Biochemist: The target is a DUF371 domain-containing protein from Geoglobus, or possibly one domain of it. The binder is a nanobody.

Target sequence: MMSGTVTDEIHAKGHENITARHRTTLEVTKDAEITPRGDCIVGVRADKSVKDLNEEIKRRIREGAELKISLILPDYGKKITFHAAGSEKLELTHPTDVVIRKSDYTCPRTLGIHSEIASADIDREFADLLRDRKTTVILRIEV

Starting nanobody: EVQLVESGGGLVQAGGSLRLSCVASGIIVSTHIMAWYRQPPGNERDWVATIIGDVKYYADSVKGRFTVSRDNAKNTLYLQMNSLEPEDTATYYCWDLDTDIWGQGTLVTVSS

Structure prediction before any mutation:
């Protein structure tokens, strides 16, 4: 029997203003345009926000399940995998954004807390690839 | 146990063609993100191609010459390599991005 692991994916794109320099958070957004001030952002024009995730995944996250999160660049065959925690405090209701935090702070955008990484922890070669609007960025979530 | 076994490498003249195969067990290739990499002698592994569902991505150096594909009935990933150049000489690896498992590689040597 296959495991009860549930998976969802958010498909986004790069952007020339992605810097990936935020020390405590990592973000993907449906917004199409950003400035360099958005230093937590690693993907834009996402097809989903936290609100749009599979309902079973949202239920497990709200029950405090561990999240296995992968940031994937299929145009380059590159992947980063890390873990974060769910929490009963997570609303998962924001219509455009997905934020993953090292801290335990929660808000409607927050997908996970106690993250192993934030955007500044991303290898700089990987981060440089995000600076192209044509780069496909996939955020895969497994719980 | 997940296993990926590459085959089809060999010696070929410049301008020639080869088709590489990667037979998978322990996974269903059609549901995974699969990729081909190559390691030229004395160098690091370089990305060649990725397939996700029906969408295919290629490194600029092989675009137009190489085609990644799969046969779901045989649970096999393919790399069709045309118009080979000496710079394509490398050990070619298949990679299952979802399990982070690599095959053992198949050597391709392109002579001038």
């Amino acid at each position: 029997m296959m495991s009860g692991t549930v998976t969802d994916e958010i498909h986004a794109k790069g952007h020339e203003n992605i810097t990936a320099r935020h020390r405590t958070t990592l973000e993907v957004t449906k917004d199409a345009e950003i400035t360099p001030r958005g230093d937590c952002i690693v993907g834009v024009r996402a097809d989903k926000s936290v609100k749009d995730l599979n309902e079973e995944i949202k239920r497990r996250i709200r029950e405090g399940a561990e999240l296995k999160i992968s940031l994937i660049l299929p145009d380059y065959g590159k992947k980063i995998t890390f873990h974060a925690a769910g929490s009963e405090k997570l609303e998962l209701t924001h219509p455009t954004d997905v934020v993953i935090r090292k801290s335990d702070y929660t808000c409607p955008r927050t997908l996970g807390i106690h993250s192993e990484i934030a955007s500044a922890d991303i290898d700089r070669e990987f981060a440089d690839l995000l600076r192209d609007r044509k780069t496909t960025v996939i955020l895969r979530i497994e719980v | 146990e997940v296993q990926l076994v590459e085959s089809g490498g060999g010696l070929v003249q410049a301008g020639g063609s080869l088709r590489l195969s990667c037979v998978a067990s322990g996974i269903i290739v059609s549901t995974h993100i699969m990729a081909w990499y190559r390691q030229p002698p004395g160098n690091e592994r370089d990305w060649v191609a990725t397939i996700i569902g029906d969408v295919k991505y290629y490194a600029d150096s092989v675009k137009g010459r190489f085609t990644v594909s799969r046969d779901n009935a045989k649970n096999t990933l393919y790399l069709q390599m045309n118009s080979l150049e000496p710079e394509d000489t490398a050990t070619y690896y298949c990679w299952d991005l979802d399990t982070d498992i690599w095959g053992q590689g198949t050597l391709v040597t392109v002579s001038s």

Where does it sit?

Structural biologist: On strands bearing the target's Ile72, Gly77, Lys79 and Arg140, and on the loop from Pro74 to Tyr76. All three CDRs take part, with framework residues Tyr37 and Trp47; numbering is sequential along each chain. Every structure and binding outcome here is a computed prediction, not a measurement.

Biochemist: Each swap is in the nanobody, and each mutant is compared with the reference, the best design so far. Sort T50Y/D100Y: stronger binder, weaker binder, or no change?

Structural biologist: Weaker, by prediction. In CDR2, Thr50 lies against the target's Pro74 and hydrogen-bonds to its backbone, while Asp100 in CDR3 has no lasting contact. The mutant finds no reliable pose. Tyrosine may be too large at 50, but the swaps can't be separated.

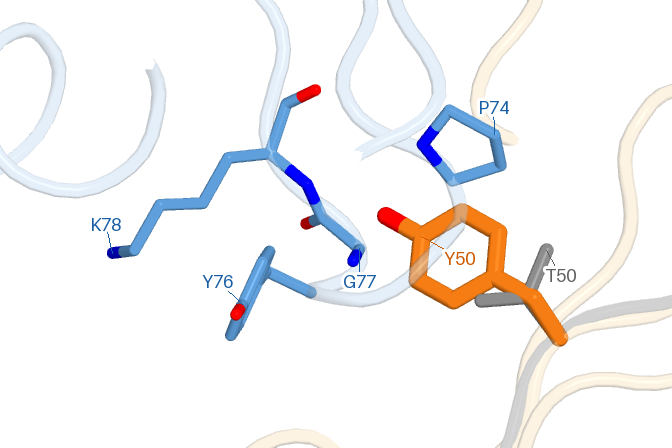
T50Y overlaid on the reference pose, with the old side chain gray, the new one orange and the target's Pro74, Tyr76 and Gly77 blue. Each close-up shows one of several predicted models, with close polar atoms joined by dashes; a bond that most other predictions lack is treated as absent in the text.

Biochemist: Does I52V/L97V favour binding or disfavour it?

Structural biologist: Favours it, the prediction says. Val52 in CDR2 keeps the contact with the target's Pro74 and adds Ile138. Val97 in CDR3 retains its packing and backbone hydrogen bond with Lys79 and adds Ile72. Shorter side chains may seat closer to this hydrophobic patch, though neither swap alone can be credited. This becomes the reference.

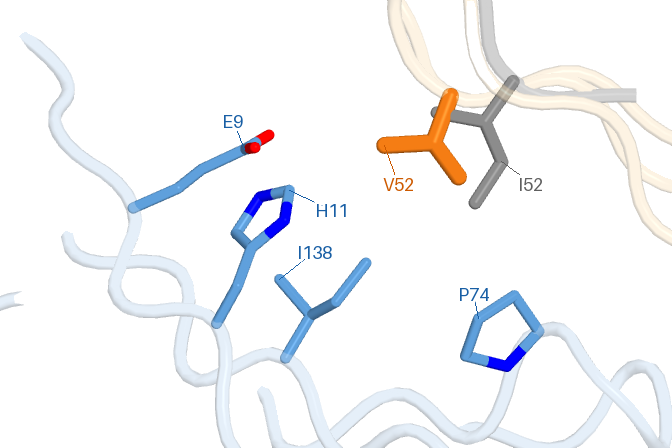
I52V with the target's Pro74 and Ile138.

Biochemist: Would Y57L make a better or a worse binder?

Structural biologist: A worse one, as modelled. Tyr57 in CDR2 rests on the target's Pro74, Asp75 and Thr136; leucine only grazes Thr136. The binder's Val52 gains Glu9 and His11, and Tyr37 a hydrogen bond to Pro74, but Thr50 loses its own bond there and Trp47 leaves Tyr76 and Gly77. The ring seems to steady its neighbours.

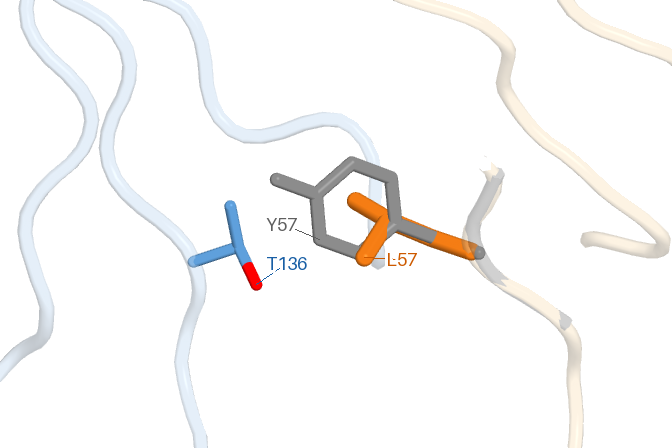
Y57L near the target's Thr136, with the old binder overlaid on the new pose.

Biochemist: Tell me whether D100W affects binding.

Structural biologist: It seems to: predicted binding weakens greatly. Asp100 only brushes the target's Lys79, yet with tryptophan no dependable pose emerges. Added bulk or lost charge could matter, but so faint a contact doesn't explain it.

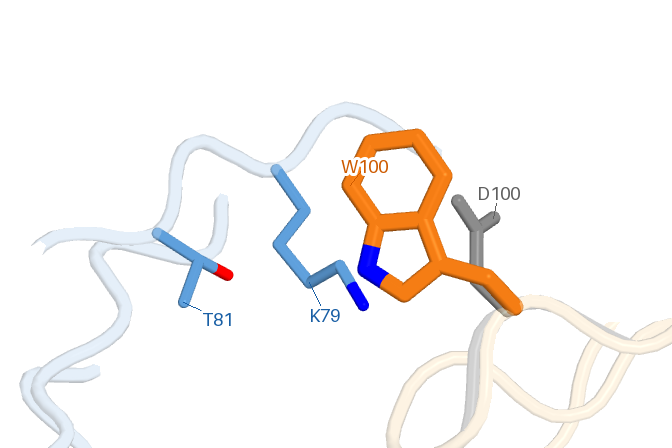
D100W overlaid on the reference pose, near the target's Lys79 and Thr81.

Biochemist: Where does Y57F fall: stronger, weaker or unchanged?

Structural biologist: About unchanged in the prediction. Phenylalanine covers the target's Pro74, Asp75 and Thr136 as tyrosine does, although the binder's Tyr37 stops packing against Gly77. The ring apparently matters more than the hydroxyl. The reference keeps Tyr57.

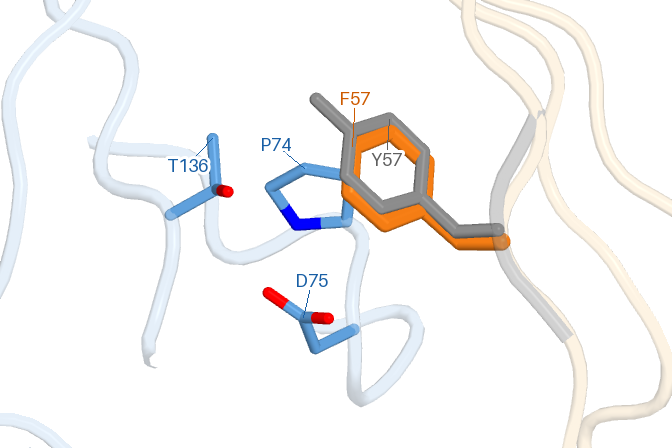
Y57F with the target's Pro74, Asp75 and Thr136.

Biochemist: Is T50Y/D100S favourable or unfavourable?

Structural biologist: Strongly unfavourable for predicted binding, with no trustworthy pose. Thr50, which bonds to the target's Pro74, again gives way to a large ring. Crowding is plausible, but Asp100, beside the target's Lys79, changes too, so the blame stays uncertain.

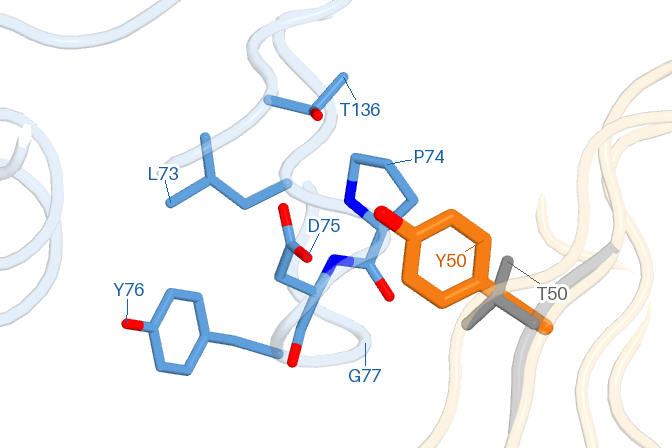
T50Y overlaid on the reference pose, by the target's Pro74, Asp75 and Gly77.

Biochemist: How do you assess I33R/Y57L, better or worse?

Structural biologist: Worse, by prediction. Ile33 in CDR1 sits against the target's Ile72. In the mutant the nanobody docks differently: Arg33 forms a salt bridge with Asp75, hydrogen-bonds to Tyr76 and touches Lys134, while Leu57 trades the tyrosine's contacts for Tyr76. Y57L is already unfavourable alone, so arginine's share is unclear.

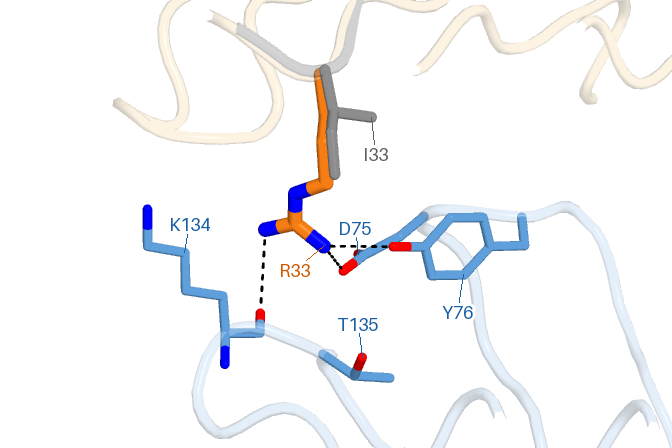
I33R with the target's Asp75, Tyr76 and Lys134, the old binder overlaid on the new pose.

Biochemist: Does Y57H have any effect on binding?

Structural biologist: It appears to: modelled binding is much weaker, and the placement becomes uncertain. Histidine is aromatic, but smaller and more polar than tyrosine, so it probably makes a poor cover for the target's Pro74, Asp75 and Thr136.

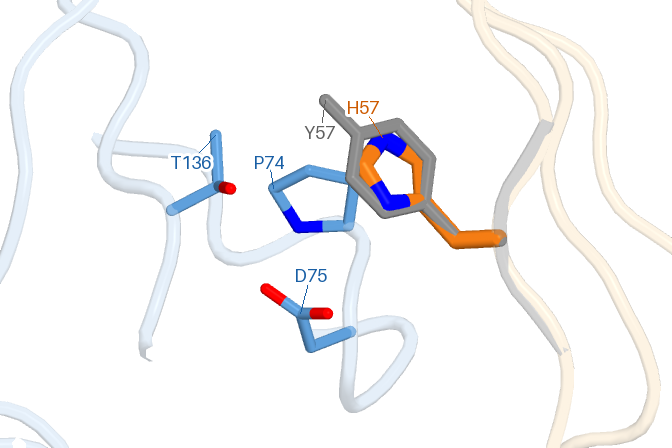
Y57H overlaid on the reference pose, with the target's Pro74, Asp75 and Thr136.

Biochemist: Classify I33A: stronger, weaker or no change?

Structural biologist: Far weaker, the model suggests, with no settled pose. Alanine's lone methyl group probably can't reach the target's Ile72 as Ile33 does, leaving a gap in the hydrophobic packing.

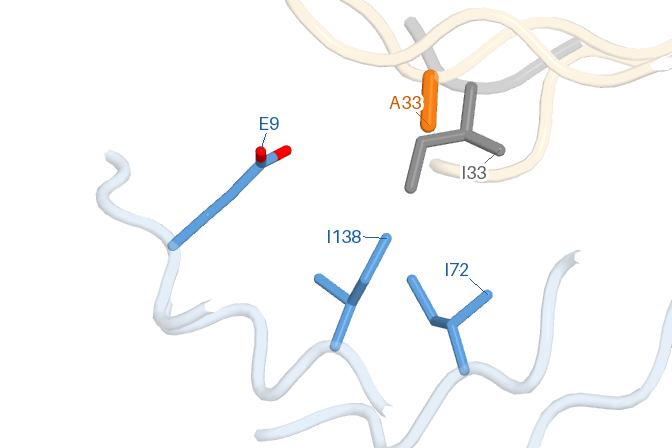
I33A near the target's Glu9, Ile72 and Ile138.

Biochemist: Does Y57M/D98L help binding or hinder it?

Structural biologist: It is predicted to hinder it greatly, and no credible pose forms. Flexible methionine replaces the ring on the target's Pro74, Asp75 and Thr136, while leucine can't make the salt bridge that Asp98 in CDR3 has with Arg140. Either swap could be responsible.

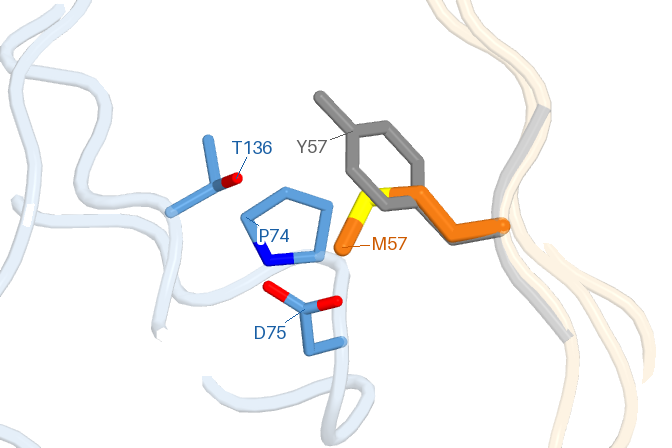
Y57M overlaid on the reference pose, with the target's Pro74, Asp75 and Thr136.

Biochemist: Is the binder better or worse with D98S?

Structural biologist: Better, as computed. Asp98 packs and pairs charges with the target's Arg140; Ser98 instead makes a backbone hydrogen bond to it, and the binder's Ile33 gains Ile138. Salt bridges must repay the cost of stripping water from both charges, and this one seems dispensable. The smaller residue may also allow a closer fit. The mutant is the new reference.

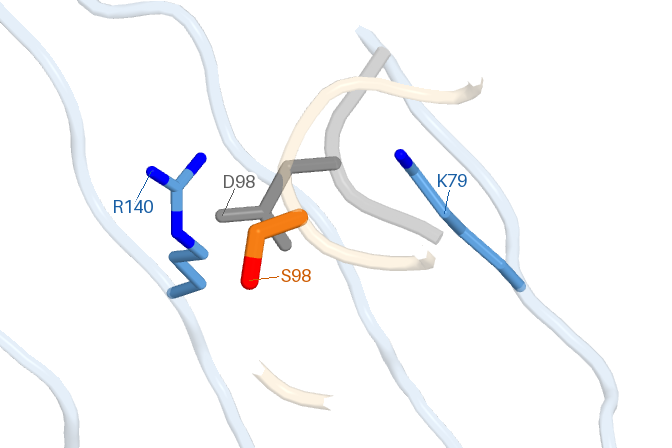
D98S with the target's Lys79 and Arg140.

Biochemist: Tell me whether I33K/T50M changes binding.

Structural biologist: It seems to: predicted binding drops sharply, with no reliable pose. Lysine brings a charge to where Ile33 meets the target's Ile72 and Ile138, and methionine puts a longer chain with no hydroxyl beside Pro74. Both could contribute.

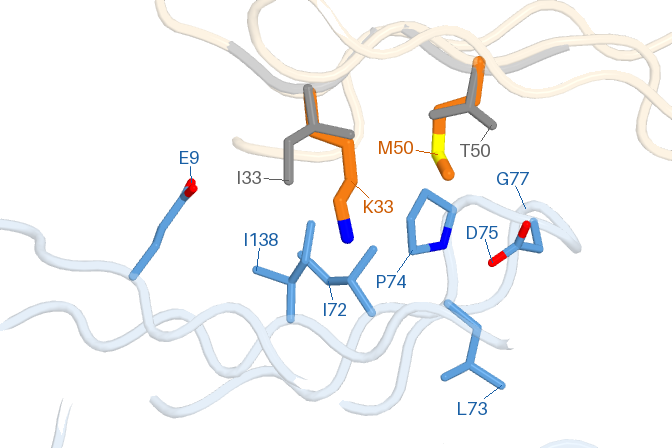
I33K/T50M overlaid on the reference pose, with the target's Ile72, Pro74 and Ile138.

Biochemist: Which bin for Y57T: stronger, weaker or unchanged?

Structural biologist: Much weaker in the prediction, and the docking is doubtful. In this reference, Tyr57 lies on the target's Pro74 and Asp75 and hydrogen-bonds to Thr136. Threonine offers a hydroxyl too, but is presumably too short to span them.

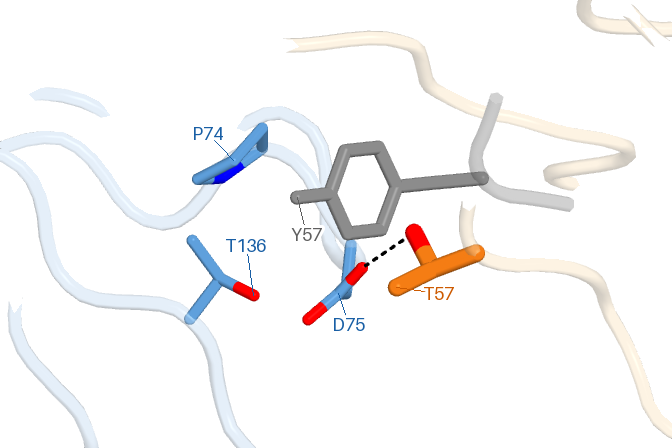
Y57T with the target's Pro74, Asp75 and Thr136.

Biochemist: Does T31G work for binding or against it?

Structural biologist: For it, according to the model. Neither threonine nor glycine at this CDR1 position holds a contact with the target, so contacts don't explain the gain. Glycine's backbone freedom might help the loop carrying Ile33, but that is conjecture. The reference now includes Gly31.

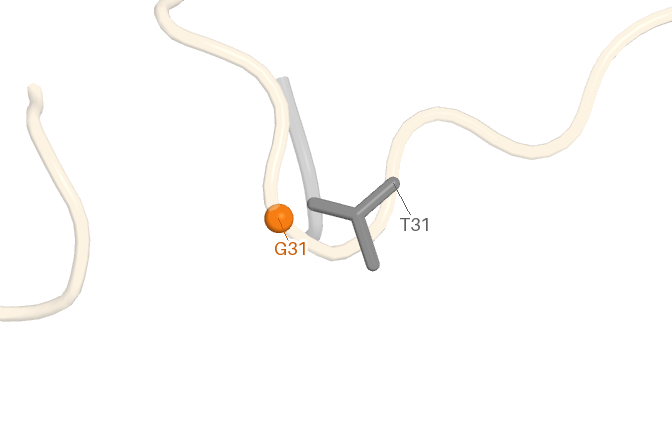
T31G, with no target residue close enough to draw.

Biochemist: Would I33K give a better binder or a worse one?

Structural biologist: A worse one, by prediction. Ile33 touches the target's Ile72 and Ile138, whereas Lys33, in an altered pose, packs against Asp75 and Tyr76, salt-bridging the first and hydrogen-bonding the second. As with arginine, the charge seems to draw the binder toward Asp75 without making up for the lost hydrophobic fit.

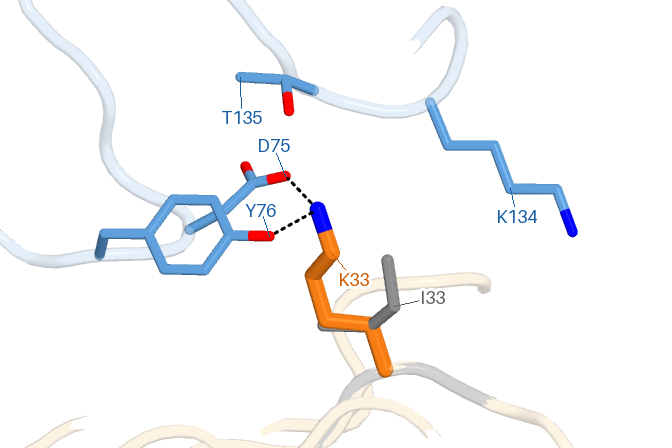
I33K with the target's Asp75 and Tyr76, the old binder overlaid on the new pose.

Biochemist: Does T50V matter to binding?

Structural biologist: It seems to: computed binding weakens greatly, and no convincing pose remains. Valine has nearly threonine's shape, with a methyl replacing the hydroxyl. That points to Thr50's hydrogen bond with the backbone of the target's Pro74, which tyrosine and methionine probably can't reproduce either.

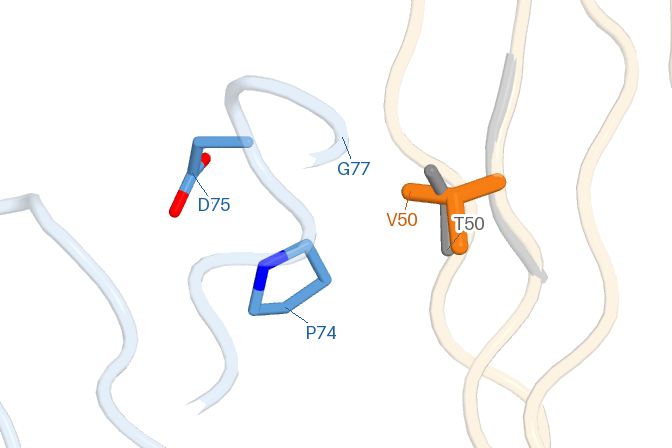
T50V overlaid on the reference pose, with the target's Pro74, Asp75 and Gly77.

Biochemist: Sort I33L: stronger, weaker or no change?

Structural biologist: Far weaker, as modelled, with no dependable pose. Leucine matches isoleucine in size and is also hydrophobic, but branches one carbon further out. The fit against the target's Ile72 and Ile138, or the binder's own local conformation, apparently depends on that shape.

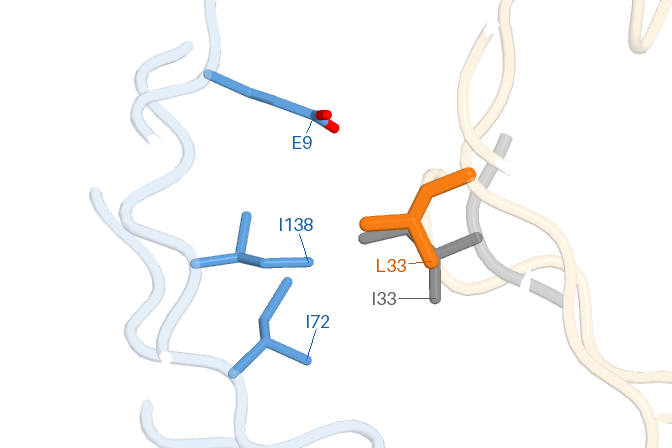
I33L near the target's Glu9, Ile72 and Ile138.

Biochemist: Does Y57Q favour binding or disfavour it?

Structural biologist: Strongly disfavours it in the prediction, leaving the pose unresolved. Glutamine can hydrogen-bond, as Tyr57 does with the target's Thr136, but it likely lacks the broad, rigid face needed over Pro74 and Asp75.

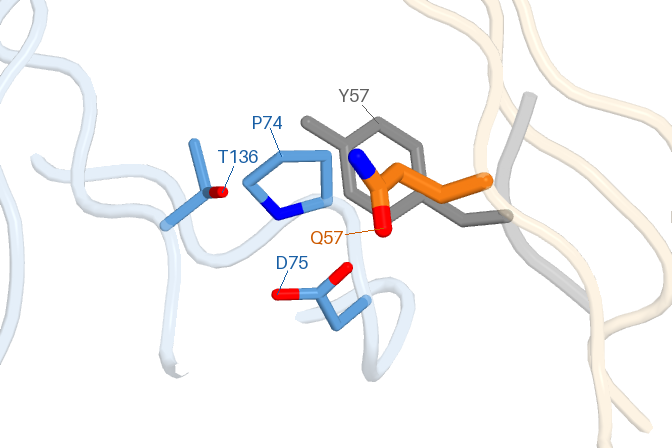
Y57Q with the target's Pro74, Asp75 and Thr136.

Biochemist: Which design is best overall?

Structural biologist: The one carrying T31G/I52V/L97V/D98S. It is predicted to bind far better than the starting nanobody, and its modelled interface is well defined.

Final sequence: EVQLVESGGGLVQAGGSLRLSCVASGIIVSGHIMAWYRQPPGNERDWVATIVGDVKYYADSVKGRFTVSRDNAKNTLYLQMNSLEPEDTATYYCWDVSTDIWGQGTLVTVSS

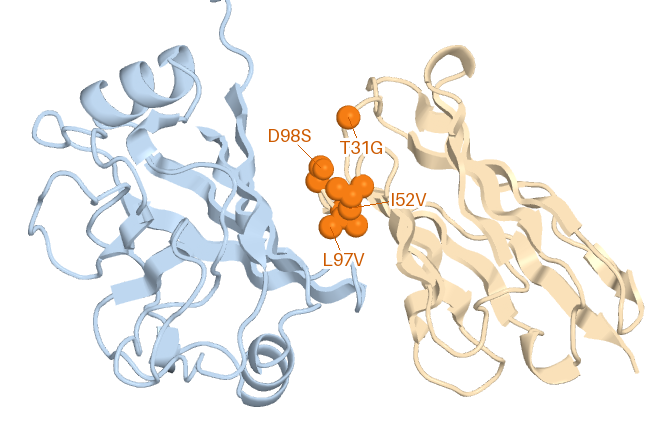
The final complex, with the target pale blue, the binder pale orange and side chains that differ from the start as orange spheres.

Biochemist: So what does this target want from a binder?

Structural biologist: The predictions favour closely fitted hydrophobic side chains on the target's Ile72, Pro74 and Ile138: the binder's Ile33, plus Val52 and Val97, which are only tested together. They favour Thr50 for its hydrogen bond to Pro74, and tyrosine or phenylalanine at 57 to cover Pro74, Asp75 and Thr136. Serine is preferred to aspartate at 98, facing Arg140, and glycine to threonine at 31, away from the target. The binder's Tyr37 and Trp47 hold the stretch from Asp75 to Gly77, and Trp95 rests on Lys79, though none of the three is varied.

The predictions argue against shrinking, reshaping or positively charging position 33, replacing Thr50, giving up the six-membered ring at 57, or placing tryptophan at 100. On this surface, shape and backbone hydrogen bonds appear to count for more than salt bridges.